The target was a DUF4391 domain-containing protein from Flavobacteriia: MVNELLSKSLKLPSQCWVKQKLPKTFFKRNFELTISEKKFLDEGNIIQQMEVTALVNVETSNISTFKDEYVTYEEIIFITVQTTHEQFDRQKNKIVDFIHKFIPNPTVVILHDVKQLLFSVAEKRINQNDNSKSVVEKTYISKSISFENQDNATSKFLDELSFEKANKINLFNYYQHFIQCCIGLQTAQINGTFVARPYQRSKEDAYVMEEIETLKYSIAALENQAKKETQLTEMVFINTEINKHRSKIEELTNKLSK

The starting binder was this nanobody: QVQLVESGGGLVQAGGSLRLSCTASGRTFSLDETAWFRQAPGKEREFLATVVELFRSTYYMDSVKGRFTISRDKGKNTVYLQMDSLKPEDTAVYYCTANEDFSDEWEYWGQGTQVTVSS

This is the structural model for those sequences.
């Protein structure tokens, strides 16, 4: 199911597809893992299988490389990771963070279980102390996508990932297209509509969404505080703060729609 | 069947440099991982660096970063280990090893080349 969906959605040139198993031992032998990282990798029900599914570089795609002082885009790696349905939501951030941390190349991570998948992409910079490594500056994770029940926003997202629709001036712009799409699918969870916005606007939207989540977390804490409060003046103060946060969330949500 | 042959070892003074070569021969040369190990007398074999063809990437142990550089010449079917700022502690037999298809274990090993660093 995952391979068929990726083929229909990505529409990569045939030369890009690899489908080479990537064993857990690859990470253990090539990197200095912490004890915690080795244990995470060895949990059989978290990462069940990994695969290098596709490679996009000059030879496979005719898209030019991009390299400057801060970033290197010579090859984009598509990695598919299988997990269990029970672990998908619990471990998704740890799984994608593990891949992005250790693979220095620009990577599109596809995490899936038997029912669903998600995409993750990351902004990385060259590690100035070790140019063979990268530092992850920001990770993006799409909402989960059911193999069988896709809403309109999800279908438009999958269509927009097409190789033909991406900006192919160079590999940096091609990878940014995935970032734009992941953010667009995240905003669609709030406003119902998928739009792949320009890269800079997409990054602004991502920060607005983070602020909304912070305000929601603060409201939940204030609501718990209000449940325990017995003095009227304190209850009024707490509810006033909740209402301020709710008004800010409404303002920020309107920004995402514009 | 693939055969790996190392060369370029020898005696060098501390602070000096050597370049080791590992040439592969045999039928196919999608060697997906090629690595250098070393083994000092009485010690276990130690991983140093790898080049991963599919990822176009190199990885290094912290102990050799900045001093050692792994590289590949695909046209000569050869992987190099450039070793700079050598120390007496680098004295060891250096082995080249490789995998096809990301096998769980290193499939092919060379016979090794001696590097001796005098103080």

Nothing was measured at the bench; every structure and every effect on binding was a model's prediction.

The first trial was Ser57→Val in the binder's CDR2, numbering sequentially along the chain. The serine had hydrogen-bonded to target Asn105. As a result of the mutation, predicted affinity was gained, and the variant became the template, the design on which further mutations were made. Valine lay against target Phe31 and Pro104, and binder Thr50 gained a hydrogen bond to target Asn30. Covering that nonpolar patch probably outweighed the lost bonding to Asn105.

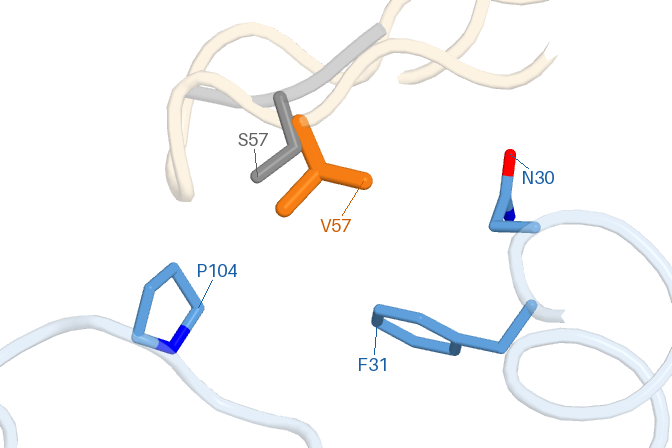
Ser57→Val near target Asn30, Phe31 and Pro104, with the old side chain overlaid in gray, the new one in orange and target residues in blue. Dashes in these pictures mark polar contacts in a single prediction; only those that persist from model to model count as bonds in the text.

Next came Tyr59→Lys, replacing a CDR2 ring that rested on target Asn30, Phe31 and Glu32. Against the template, this variant lost on predicted affinity and was dropped. Lysine kept Asn30 and hydrogen-bonded to the backbone of target Arg29, but it let go of Phe31 and Glu32. The new bond apparently could not pay for the missing packing.

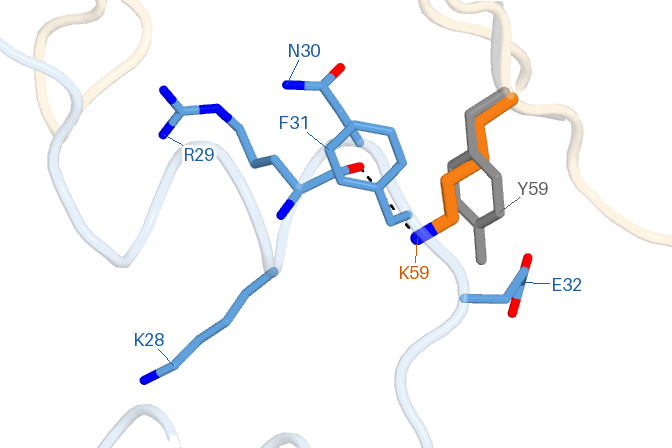
Tyr59→Lys beside the target stretch from Lys28 to Glu32.

Trial three combined Phe55→Ile + Arg56→Gly + Tyr59→Ser, all in CDR2. Phe55 had nestled among target Leu22, Phe26, Ile77 and Ile103, Arg56 had grazed target Glu74 and Ser132, and Tyr59 had covered target Asn30 through Glu32. The computed verdict was a large loss, so the template stayed. The binder could not be placed reliably, leaving no new contacts to read. Removing two aromatic rings plausibly stripped away too much packing, though no single mutation could be blamed.

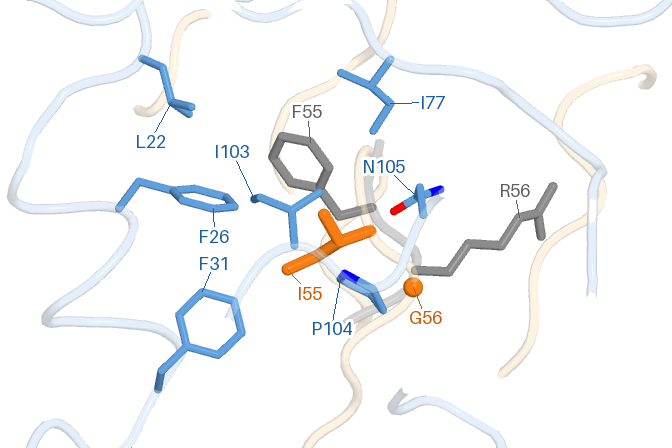
Phe55→Ile + Arg56→Gly, with target residues including Leu22, Phe26, Ile77 and Ile103.

In trial four, the mutations were Asp32→Asn + Ser103→Asp. Asp32, in CDR1, had only brushed target Gln20, while Ser103, in CDR3, shared a backbone hydrogen bond with target Arg29. The variant was expected to bind more weakly than the template and was set aside. Both new residues kept the old contacts, so the contacts offered no explanation.

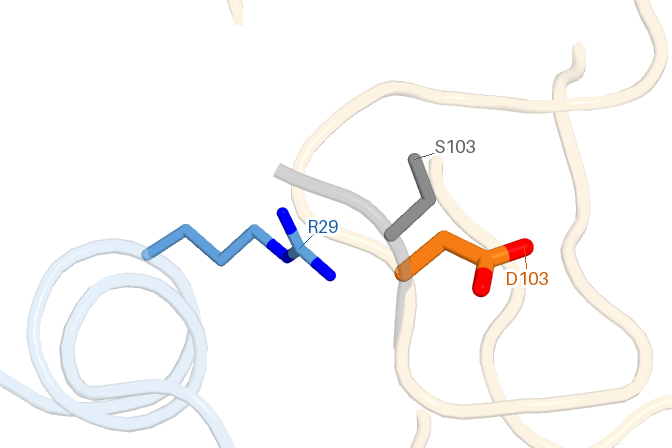
Ser103→Asp next to target Arg29.

Trial five, Glu33→Pro, changed a CDR1 residue that formed a salt bridge with target Arg29 and a hydrogen bond with target Asn30. With this mutation, modelled affinity was lost, and the glutamate stayed. Proline leaned on target Phe26 but had no polar side chain to offer either former partner. Losing those two bonds was the likely cost, despite new contacts elsewhere, such as a salt bridge from binder Lys65 to target Asp130.

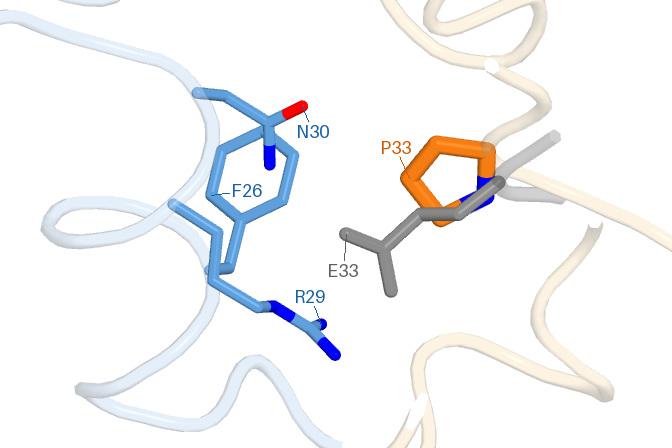
Glu33→Pro with target Phe26, Arg29 and Asn30.

Trial six was Leu54→Ile in CDR2, where leucine touched the target's Val52 and Leu55. Set against the template, the variant came off worse on predicted affinity and was not kept. Isoleucine held target Leu55 but no longer met target Val52. These side chains are isomers, so shape presumably mattered: branching nearer the backbone seemed to suit this surface less well.

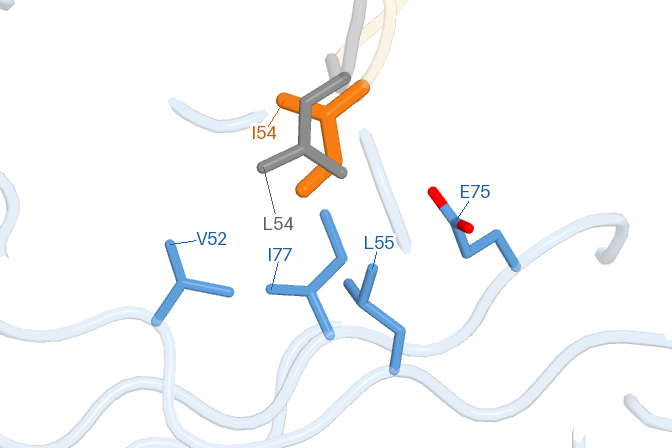
Leu54→Ile among target Val52, Leu55, Glu75 and Ile77.

Trial seven brought Val52→Asn + Val57→Ile + Asp101→Gly. The binder's own Val52, in CDR2, had sat against target Phe26 and Asn30, and Val57 against target Phe31 and Pro104. Asp101, in CDR3, had a backbone hydrogen bond with target Gln20. The model's verdict was a heavy loss, and the template stood.

Ile57 kept both its partners, but Asn52 retained only Phe26, Gly101 scarcely reached Gln20, and binder Thr50 lost its hydrogen bond to Asn30. A looser hold on target Asn30 and Gln20 may have been responsible, though the three effects could not be separated.

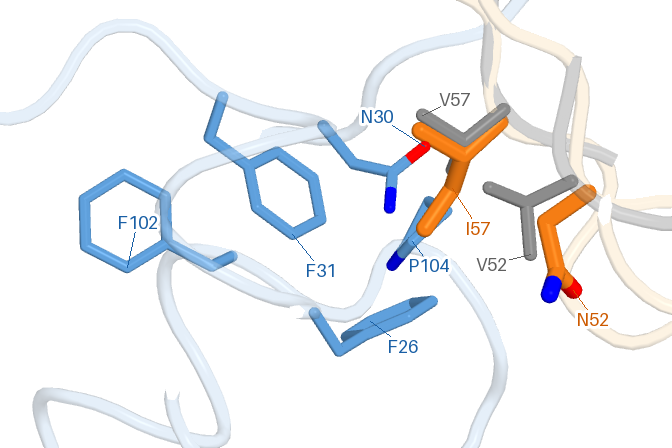
Val52→Asn + Val57→Ile near target Phe26, Asn30, Phe31 and Pro104.

Trial eight was Ser30→Gly + Val52→Ser + Asp101→Gly. Ser30, in CDR1, had no lasting contact with the target, and the other two had the partners just described. Weaker binding than the template's was predicted, so none was retained. Gly30 stayed out of contact, Ser52 kept target Phe26 without Asn30, and Gly101 gave up the bond to target Gln20. That suggested the same weak points, but binder positions 52 and 101 had again changed together.

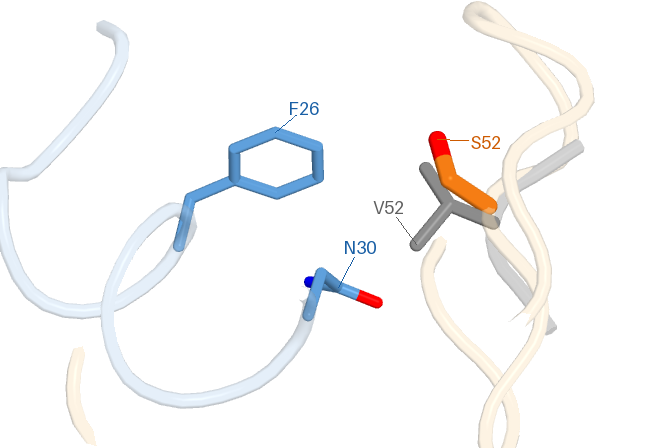
Binder Val52→Ser facing target Phe26 and Asn30.

Trial nine paired Asp32→Gln + Val57→Thr. Asp32 had been at the fringe of target Gln20, and Val57 on target Phe31 and Pro104. As a result of the pair, predicted affinity rose, and this became the template. Gln32 remained peripheral, and Thr57 kept the valine's partners. Elsewhere, binder Leu54 reached target Ile77, and binder Asp101 gained a hydrogen bond to target Gln20. Threonine offers valine's shape with a hydroxyl, which may have suited the edge of a nonpolar patch, but either mutation could have contributed.

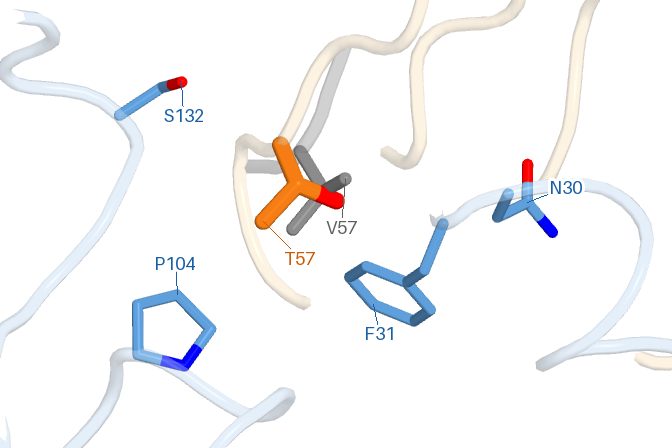
Val57→Thr with target Asn30, Phe31, Pro104 and Ser132.

Trial ten was Thr57→Val + Ser103→Ala + Glu105→Gly. Thr57 had covered target Phe31 and Pro104, while in CDR3, Ser103 had its backbone bond with target Arg29, which Glu105 only skimmed. Against the template, the variant lost on computed affinity and was discarded. All three positions kept their contacts, but binder Asp104 lost a hydrogen bond to target Thr25. Perhaps the neighbouring glycine loosened the loop, or perhaps the threonine was missed.

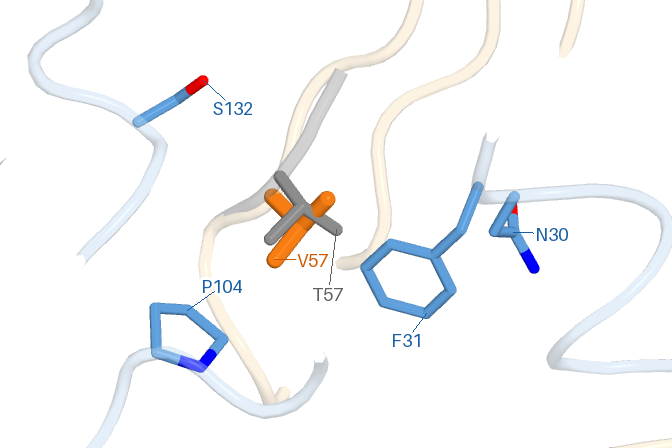
Thr57→Val with target Asn30, Phe31, Pro104 and Ser132.

Trial eleven spanned all three loops with Glu33→Trp + Tyr59→Asp + Phe102→Leu. Glu33 had engaged target Phe26, Arg29 and Asn30, and Tyr59 target Asn30 through Glu32. Phe102 had spread across target Gln20, Leu22, Pro23 and Phe26. The predicted verdict was a large loss, leaving the template unchanged. No trustworthy model of the complex emerged. Giving up a salt bridge and two well-packed rings at once was probably more than the interface could absorb.

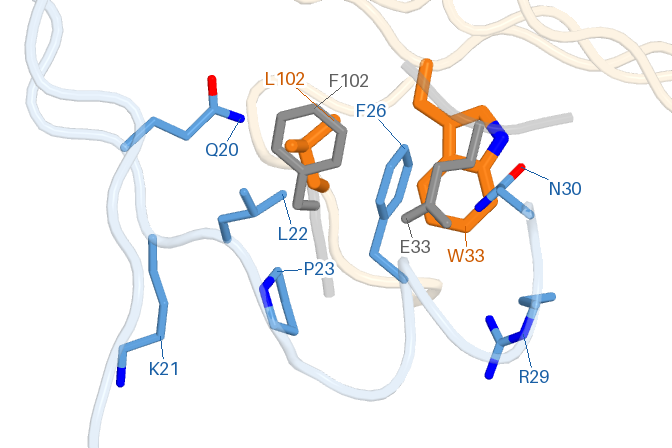
Glu33→Trp + Phe102→Leu, with target residues including Gln20, Pro23, Phe26 and Arg29.

Trial twelve was Ser30→Gly + Ser103→Ala + Asp104→Glu. Ser30 had no regular partner. Ser103 and Asp104 each shared a backbone hydrogen bond with target Arg29, and Asp104 also bonded to target Thr25. The variant was expected to bind more strongly than the template, and replaced it.

Gly30 remained free, and Ala103 kept its backbone bond. Glu104 now lay against target Pro23, with backbone hydrogen bonds to both Thr25 and Arg29. Glutamate's extra methylene may have supplied useful reach, although that mutation was never tried alone.

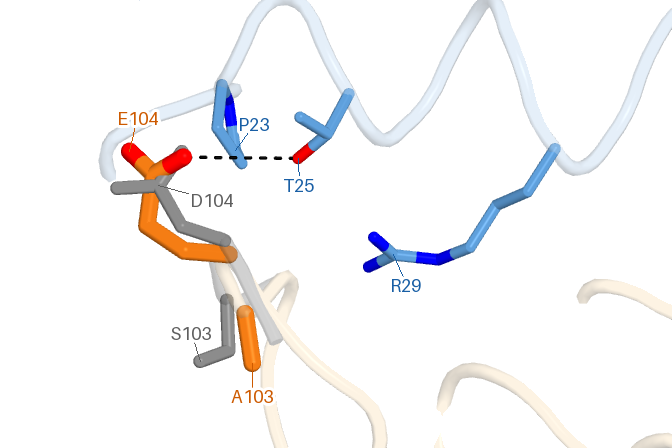
Ser103→Ala + Asp104→Glu beside target Pro23, Thr25 and Arg29.

Trial thirteen combined Val52→Ala + Phe102→Val + Glu105→Thr. Binder Val52 had touched target Phe26 and Asn30, Phe102 had covered target Gln20, Leu22, Pro23 and Phe26, and Glu105 had grazed target Arg29. With these mutations, modelled affinity fell steeply, and none was carried forward.

Ala52 lost Asn30, Val102 lost Gln20 and Leu22, and Thr105 had no consistent contact. Binder Thr50 also lost its bond to Asn30, and binder Leu54 traded target Leu55 and Ile77 for Phe26. The smaller side chains likely left the space around Phe26 underfilled.

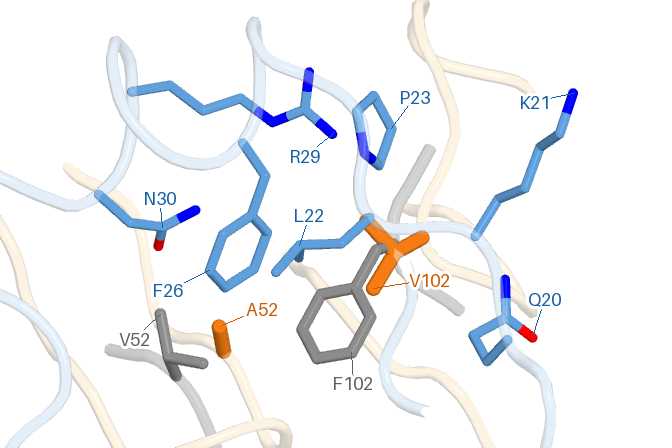
Val52→Ala + Phe102→Val, with target residues including Gln20, Leu22, Phe26 and Asn30.

Trial fourteen was Tyr59→Arg, at the ring lying over target Asn30, Phe31 and Glu32. Against the template, the variant roughly tied on predicted affinity, so tyrosine stayed. Like lysine, arginine hydrogen-bonded to the backbone of target Arg29, but it also kept all three packing partners. Its flat guanidinium group apparently stood in for the ring, suggesting that coverage mattered more here than aromaticity.

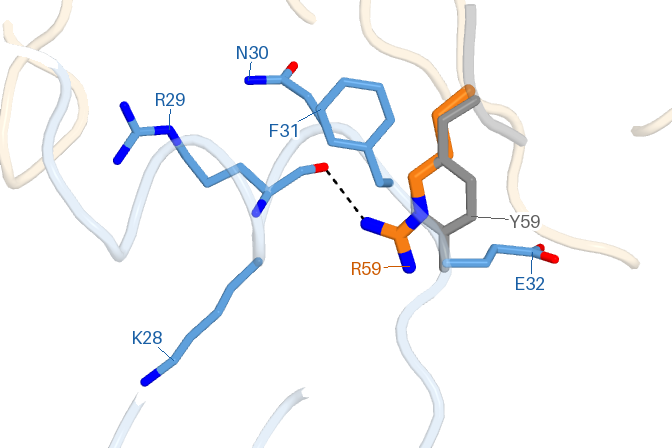
Tyr59→Arg beside the target stretch from Lys28 to Glu32.

The best design, then, came from trial twelve: QVQLVESGGGLVQAGGSLRLSCTASGRTFGLQETAWFRQAPGKEREFLATVVELFRTTYYMDSVKGRFTISRDKGKNTVYLQMDSLKPEDTAVYYCTANEDFAEEWEYWGQGTQVTVSS

It carried Ser30→Gly + Asp32→Gln + Ser57→Thr + Ser103→Ala + Asp104→Glu. Its interface was modelled with confidence, and it was predicted to bind far better than the starting nanobody.

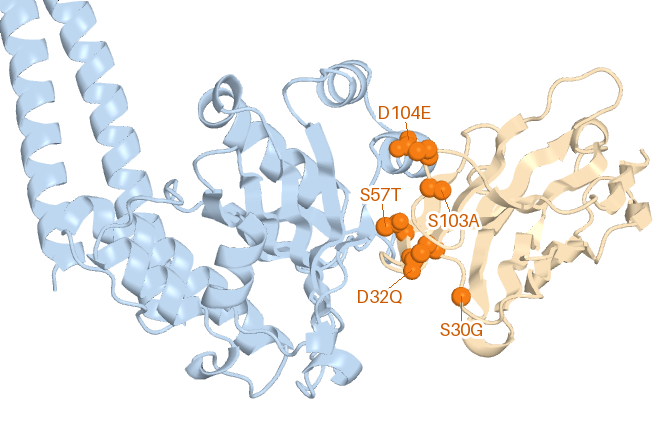
The whole final complex, with the target pale blue, the binder pale orange and side chains that differ from the start as orange spheres.

So what did this target want from a binder? The predictions favored nonpolar cover on and around target Phe26, supplied by binder Val52, Leu54, Phe55 and Phe102, although only Leu54 was probed alone. They favored a small branched residue at binder position 57, against target Phe31 and Pro104, and a broad, flat one, tyrosine or arginine, at 59. Around that core they favored polar links: binder Glu33 to target Arg29 and Asn30, binder Thr50 to target Asn30, binder Asp101 to target Gln20, and CDR3 backbone bonds with target Thr25 and Arg29, with binder Glu104 reaching target Pro23.

They disfavored proline at binder position 33, isoleucine at 54 and lysine at 59. Above all, they disfavored combinations that shrank the aromatic side chains, and they also went against every combination that made binder position 52 smaller or more polar.